Researcher: The target is a Planctomycetota molybdopterin synthase sulfur carrier subunit: MGRVADEGIMLQVKLFAQARQLAGSTQIELPWSDGQNVSRLKTELGQRCPALVPLIPSLLVAINNVYAANEAEIRCSDEVACFPPVSGG

The starting antibody Fv, numbered sequentially along each chain, is: VH: QVQLVQSGAEVQKPGASVKVSCKASGYTFTDYLMNWVRQATGQGLEWMGWMNPEYGITGYAQKFQGRVTLTRNTSISTAYMELTSLRSEDTAVYYCATMPRIPPPGYDYFPYWGQGTLVTVSS VL: DIQLTQSPSSLSASVGDSVTITCRASQGTYSDLAWYQQRPGKVPEVLIYATSSLASGVPSRFSGSGSGTDFTLTISSLQPEDVATYYCQKWYLGLDTFGQGTRLEIK

Structure prediction before any mutation:
Amino acid sequence: MGRVADEGIMLQVKLFAQARQLAGSTQIELPWSDGQNVSRLKTELGQRCPALVPLIPSLLVAINNVYAANEAEIRCSDEVACFPPVSGG
Amino acid sequence: QVQLVQSGAEVQKPGASVKVSCKASGYTFTDYLMNWVRQATGQGLEWMGWMNPEYGITGYAQKFQGRVTLTRNTSISTAYMELTSLRSEDTAVYYCATMPRIPPPGYDYFPYWGQGTLVTVSS
Amino acid sequence: DIQLTQSPSSLSASVGDSVTITCRASQGTYSDLAWYQQRPGKVPEVLIYATSSLASGVPSRFSGSGSGTDFTLTISSLQPEDVATYYCQKWYLGLDTFGQGTRLEIK
């Protein structure tokens, strides 16, 4: 069974708190491609984990332990983590 | 081997409710979303909603919001679809179908379907 | 929400013909598209997943392509057993949609 787009790099995304609970997993693998950013990552998370969709607009994303804006680039070697907002939770 | 076995045909009157069951086997029940799709005679496929069996979380197509309820009993690996306030337009075959709970890229489709349950709504 | 429009709604072709069915999404997404075959009296079965990947046991005369809003299913060298209705399907952000279907008949 081959992967759809490519056999390339998989980005490991860690999920915390309510995001982990709703996904039922501590982490998820997303395909990485040139031009990946936080906005696209959030879309791919909702695509893979429909239970997360209501959280996505307020989901916090950290790249290498620093919170990042939606337009921030994600490199294939980056560590990525997602947190729900505390008050929304 | 993955298998989805649905409950038998139903005949209901307008205004009534129906509850269709879908018993899963051959896989870990909580690792897959259960989707429900219906098809009126001679018509196309119409998606109704998904249900996450682990937590009972659901998402519904807007058309069915308020009339459909998707539930499960994990101890017997069975999913349920309840449709209320039935009308003649609800006469259809109702299918359950699986999708991975966290689909890998390209796996956001329904590889396994139940055999279908005919629900007839008539006076 | 995504709407899928298939063309044509029905078609009739001869054994050996090549036919193409199109599926147009109302907006572009990064998500893939799947095709299903529903033979008369049978449940739907996946034919193509991930836009272009053949499901297990599907003959190579079936192929899928496309991206963005425009997707196609091609059946080369049509066979009598290909009489069916074909549906495209797209899952996007927790909502699923099917095309209205394309009924294929063999002359």
């Amino acid at each position: 069974m081959g992967r759809v787009a490519d056999e390339g790099i998989m980005l490991q995304v860690k999920l915390f708190a309510q995001a982990r609970q709703l996904a039922g997993s501590t982490q998820i693998e997303l395909p990485w491609s040139d031009g990946q950013n936080v906005s696209r990552l959030k879309t791919e998370l909702g695509q893979r984990c429909p239970a997360l969709v209501p959280l996505i607009p307020s989901l916090l994303v950290a790249i290498n332990n620093v919170y990042a804006a939606n337009e921030a680039e994600i490199r294939c070697s980056d560590e990525v983590a997602c947190f729900p907002p505390v008050s929304g939770g | 081997q993955v298998q989805l076995v649905q409950s038998g045909a139903e005949v209901q009157k307008p205004g009534a409710s129906v509850k269709v069951s879908c018993k899963a086997s051959g896989y870990t029940f909580t690792d897959y979303l259960m989707n429900w799709v219906r098809q009126a005679t001679g018509q196309g496929l119409e998606w109704m909603g998904w249900m996450n069996p682990e937590y009972g979380i659901t998402g519904y197509a807007q058309k069915f919001q308020g009339r459909v309820t998707l539930t499960r009993n994990t101890s017997i690996s069975t999913a349920y679809m309840e449709l209320t306030s039935l009308r003649s337009e609800d006469t259809a075959v109702y299918y359950c179908a699986t999708m991975p709970r966290i689909p890998p890229p390209g796996y956001d489709y329904f590889p396994y379907w139940g055999q279908g349950t005919l629900v007839t709504v008539s006076s | 929400d995504i709407q899928l429009t298939q063309s044509p709604s029905s078609l009739s072709a001869s054994v050996g013909d090549s036919v193409t069915i199109t599926c147009r999404a109302s907006q572009g997404t990064y998500s893939d598209l799947a095709w299903y075959q529903q033979r008369p009296g049978k449940v739907p079965e996946v034919l193509i997943y991930a836009t272009s990947s053949l499901a297990s046991g599907v003959p190579s005369r079936f192929s899928g392509s496309g991206s963005g809003t425009d997707f196609t299913l091609t059946i080369s060298s049509l066979q009598p057993e290909d009489v069916a209705t074909y549906y495209c399907q797209k899952w996007y952000l927790g909502l699923d949609t099917f095309g209205q279907g394309t009924r294929l008949e063999i002359k």

Where do they meet?

Modeller: Mainly at the target's helical residues Q21 to A23 and T43 to R48, along with P50, A51, loop residue C49 and strand residues I28 and P31. Antibody residues always carry VH or VL here. Every structure is predicted, and every effect comes from comparing computed interfaces, not from measurement.

Researcher: Would you expect VH R101→G + VH D108→I, in CDR-H3, to help engagement?

Modeller: No, they should hinder it greatly. VH R101 hydrogen-bonds to the target's A23 backbone, and VH D108 to Q47. Neither replacement offers a side-chain hydrogen bond, and no reliable pose emerges. The two effects cannot be separated.

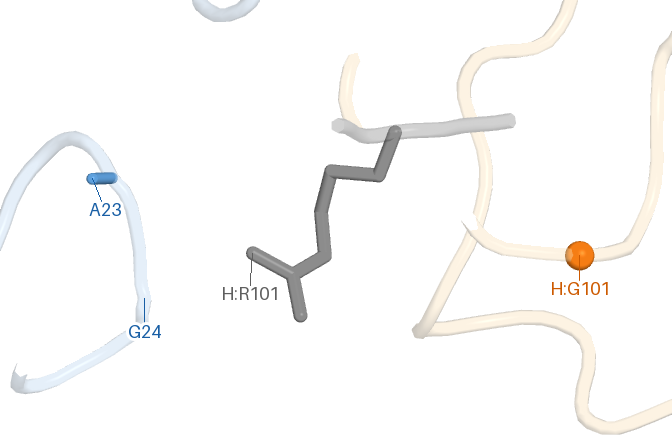
VH R101→G overlaid on the earlier pose near A23 and G24, with the old side chain gray, the new orange and target residues blue. Throughout, dashed lines are the polar contacts of just the one model drawn; the discussion ignores those that don't recur across predictions.

Researcher: Is binding predicted to improve with VH I102→R + VH P105→G, in the same loop?

Modeller: No, it is predicted to be far worse, with placement uncertain. VH I102 rests against target I28 and C49, and VH P105 against P31 and R48. Putting charge on a nonpolar patch could hurt, as could loosening the loop.

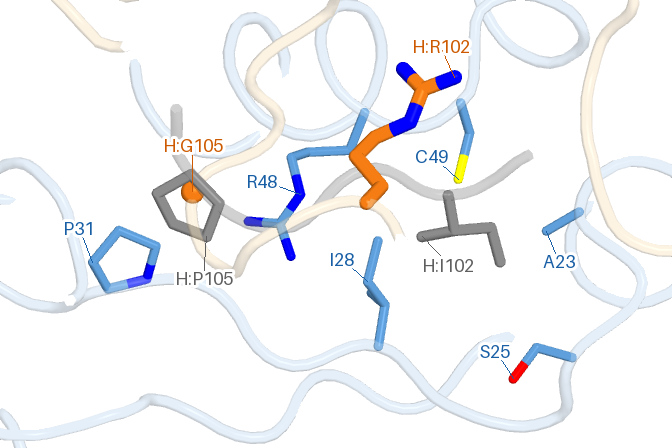
VH I102→R + VH P105→G overlaid on the earlier pose near target I28, P31, R48 and C49.

Researcher: Is the VL Y30→W candidate, altered in CDR-L1, predicted to be the better binder?

Modeller: No, predicted much worse. The tyrosine lies against target R40. The larger indole may not fit, though without a dependable pose that is only an inference.

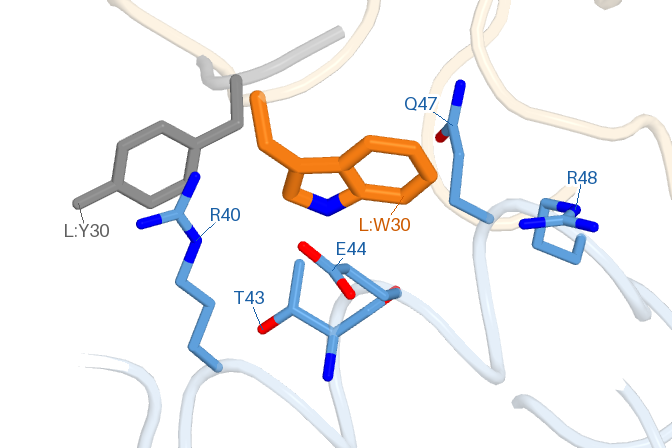
VL Y30→W overlaid on the earlier pose near target R40, T43 and E44.

Researcher: Would you expect VH P105→L alone to help?

Modeller: No, it should hinder engagement severely. Leucine is also nonpolar, yet the complex becomes uncertain. Proline's compact, rigid ring probably shapes the loop against target P31 and R48.

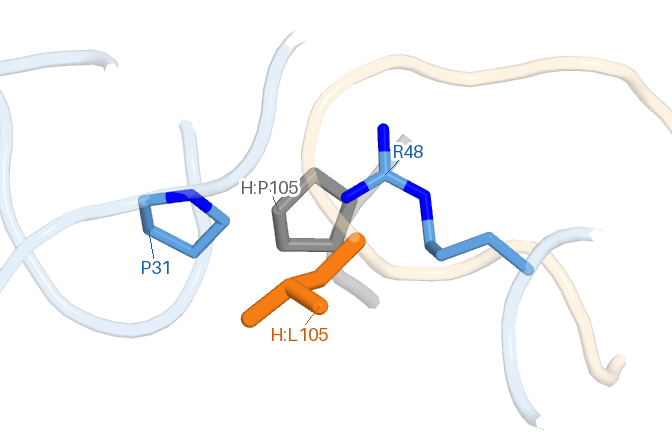
VH P105→L overlaid on the earlier pose beside target P31 and R48.

Researcher: Does modelled binding improve with VH P103→K + VL L95→I, in CDR-H3 and CDR-L3?

Modeller: Yes, it is predicted better, and this becomes the incumbent. Lysine keeps the main-chain hydrogen bond to target R48, adds one between their backbones, and reaches the Q47 backbone. Unlike proline, it has both a backbone NH and a side-chain amine to donate. That plausibly explains the gain, as neither residue at VL 95 holds a steady contact, but the mutations are not isolated.

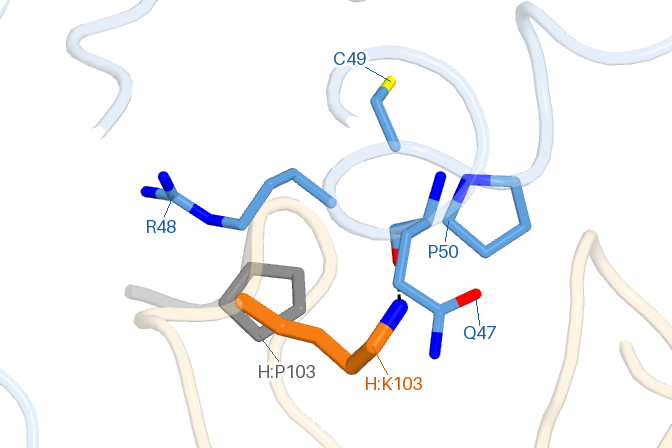
VH P103→K beside target Q47, R48, C49 and P50.

Researcher: Is VH I57→W + VL Y30→L, in CDR-H2 and CDR-L1, predicted to beat that incumbent?

Modeller: No, predicted far worse, with no trustworthy placement. In the incumbent, VH I57 sits against target L22, while VL Y30 grazes R40 and E44. Crowding by tryptophan or loss of the tyrosine could be responsible.

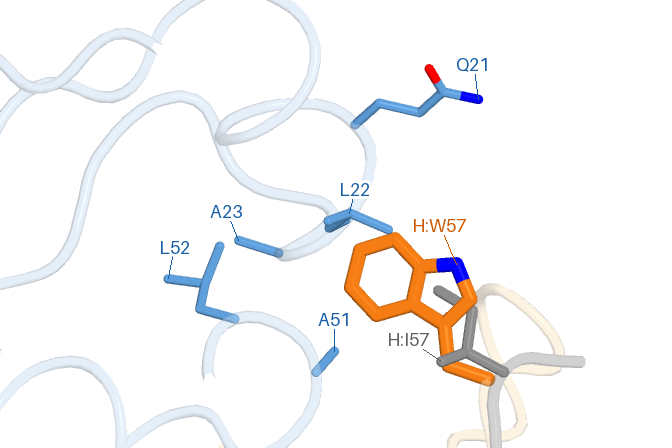
VH I57→W overlaid on the earlier pose near target L22 and A51.

Researcher: Would you expect VH Y55→Q, in CDR-H2, to help engagement?

Modeller: Yes, it should help, and it is carried forward. The incumbent's tyrosine only leans on target Q21, whereas glutamine hydrogen-bonds to that residue's backbone. A flexible amide seems better suited to this polar spot.

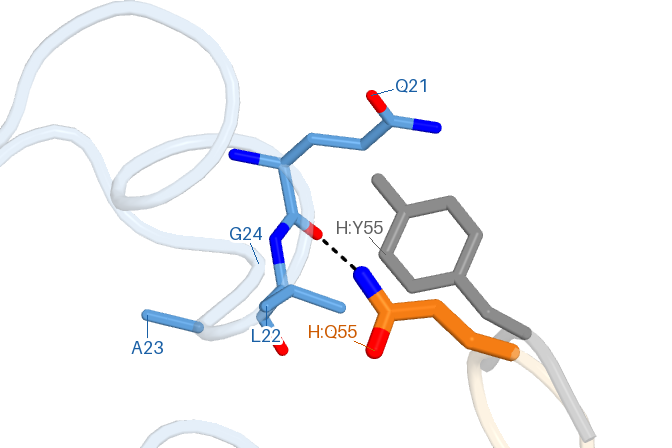
VH Y55→Q beside target Q21 to G24.

Researcher: Is binding predicted to improve with VH P104→I, in CDR-H3?

Modeller: No, it is predicted to be much worse. The proline only brushes target R48, so direct contacts do not explain why the pose becomes unreliable. It may support the loop's shape.

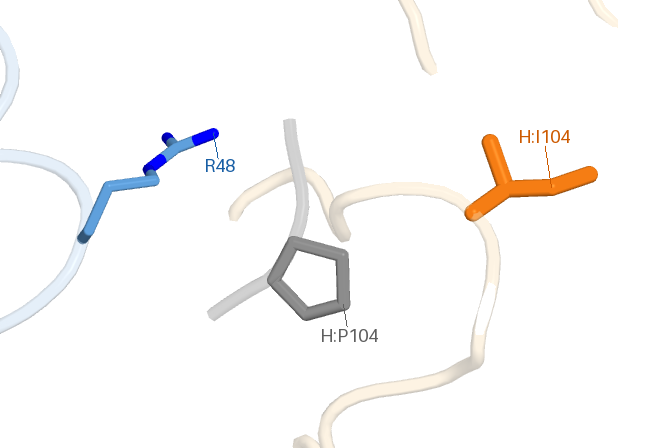
VH P104→I overlaid on the earlier pose beside target R48.

Researcher: Is VL S31→T + VL W91→S, in CDR-L1 and CDR-L3, predicted to be the better binder?

Modeller: No, predicted far worse, without a convincing pose. VL W91 covers target P50 and bonds through its backbone to Q47, which VL S31 scarcely reaches. Trading a large hydrophobe for serine is the likelier cause, though threonine may contribute.

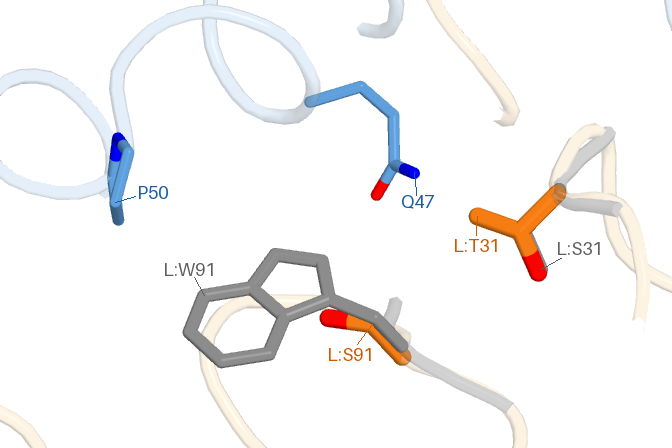
VL S31→T + VL W91→S overlaid on the earlier pose near target Q47 and P50.

Researcher: Would you expect VH N52→E + VL S31→N, in CDR-H2 and CDR-L1, to help?

Modeller: Yes, they should, and both join the incumbent. Their own contacts do not explain it: VH 52 skims target A51 either way, and VL N31 has no lasting contact. Elsewhere, VH I57 gains packing against L22 and VH R101 bonds to its backbone, while VH Q55 loses its bond to the Q21 backbone. The benefit may be indirect.

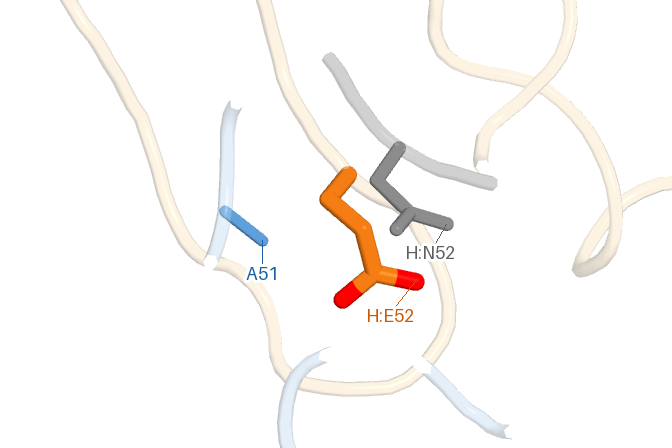
VH N52→E beside target A51.

Researcher: Does modelled binding improve with VH I102→V + VL W91→I?

Modeller: No, it is predicted about the same, so the incumbent stays. Valine retains target I28 and C49 but loses A23. Isoleucine keeps the backbone bond to Q47 but leaves P50, which VH K103 now contacts. Smaller hydrophobes appear tolerable at both positions, at least together.

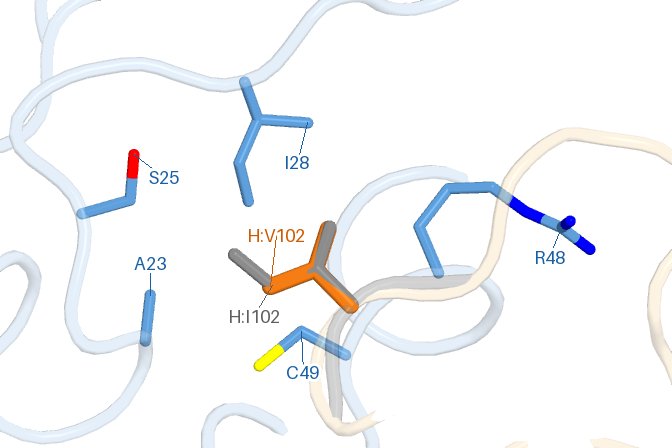
VH I102→V near target A23, I28 and C49.

Researcher: Is VH K103→P + VL Y92→D, a reversion plus a CDR-L3 mutation, predicted to be better?

Modeller: No, predicted far worse. Proline still touches target R48 but loses the hydrogen bonds to it and Q47. The pose shifts, separating VH R101 from the L22 backbone and VH I102 from C49. This fits a role for lysine, although the new charge at VL 92, a position of only faint contact, could also matter.

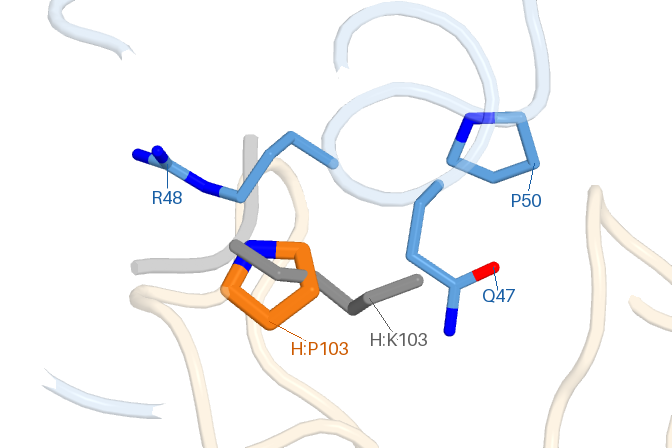
VH K103→P beside target Q47, R48 and P50.

Researcher: Would you expect VH E52→L to help engagement?

Modeller: No, predicted engagement is essentially unchanged, and glutamate stays. Leucine merely grazes target L22 and A51. VH Q55 regains its bond to the Q21 backbone, but VH I57 loses L22, and VH K103 approaches the similarly charged R48. Negative charge at VH 52 seems unnecessary.

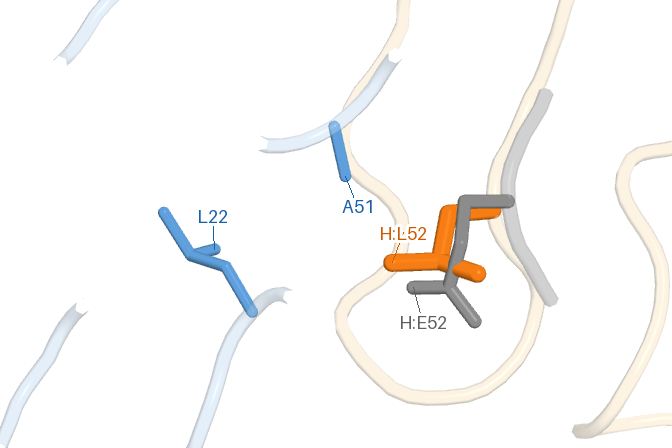
VH E52→L near target L22 and A51.

Researcher: Is binding predicted to improve with VH L33→E, in CDR-H1?

Modeller: No, it is predicted to be much worse. Glutamate still meets target P50, but the antibody shifts and VH K103 loses its bond to the Q47 backbone. A carboxylate is probably costly to bury against proline's nonpolar ring.

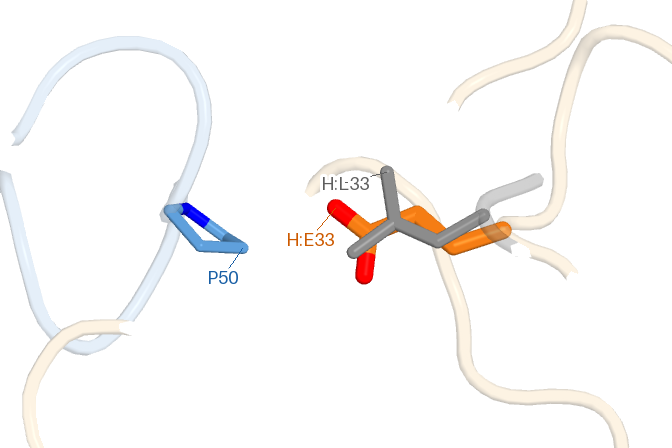
VH L33→E beside target P50.

Researcher: Is the VH W50→V candidate, altered in CDR-H2, predicted to be the better binder?

Modeller: No, predicted far worse. Valine loses the indole's contact with target P50. VH L33 and VH E52 gain packing nearby, but VH R101 loses its bond to A23, VH I102 its contact with C49, and VH K103 its bond to Q47. The large ring may help seat CDR-H3 too.

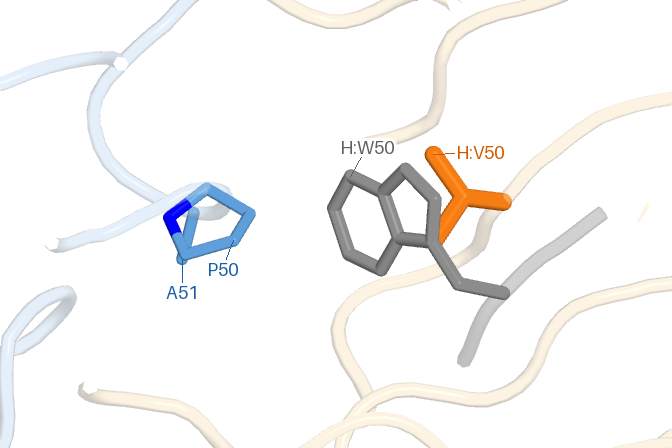
VH W50→V near target P50 and A51.

Researcher: Which design is best overall?

Modeller: The one carrying VH N52→E + VH Y55→Q + VH P103→K + VL S31→N + VL L95→I. It has a confidently modelled interface and is predicted to bind far better than the start: VH: QVQLVQSGAEVQKPGASVKVSCKASGYTFTDYLMNWVRQATGQGLEWMGWMEPEQGITGYAQKFQGRVTLTRNTSISTAYMELTSLRSEDTAVYYCATMPRIKPPGYDYFPYWGQGTLVTVSS VL: DIQLTQSPSSLSASVGDSVTITCRASQGTYNDLAWYQQRPGKVPEVLIYATSSLASGVPSRFSGSGSGTDFTLTISSLQPEDVATYYCQKWYLGIDTFGQGTRLEIK

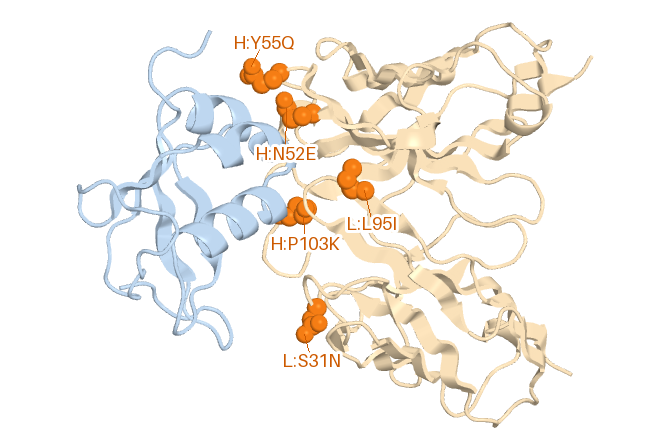
The final complex, with the target pale blue, the binder pale orange and mutated side chains as orange spheres.

Researcher: What does this target want from a binder?

Modeller: The predictions favor nonpolar cover for target P50 from VH L33 and bulky VH W50, a sizeable hydrophobe at VL 91, and a branched one at VH 102 against I28 and C49. Around these, they favor hydrogen-bonding side chains: VH Q55 and VH R101 toward Q21 to A23, and VH K103 and VH D108 toward Q47 and R48, with the aspartate forming a salt bridge to R48. They also favor keeping VH P104, VH P105 and VL Y30, and avoiding acidic charge against P50, a small residue at VH 50, or tryptophan at VL 30.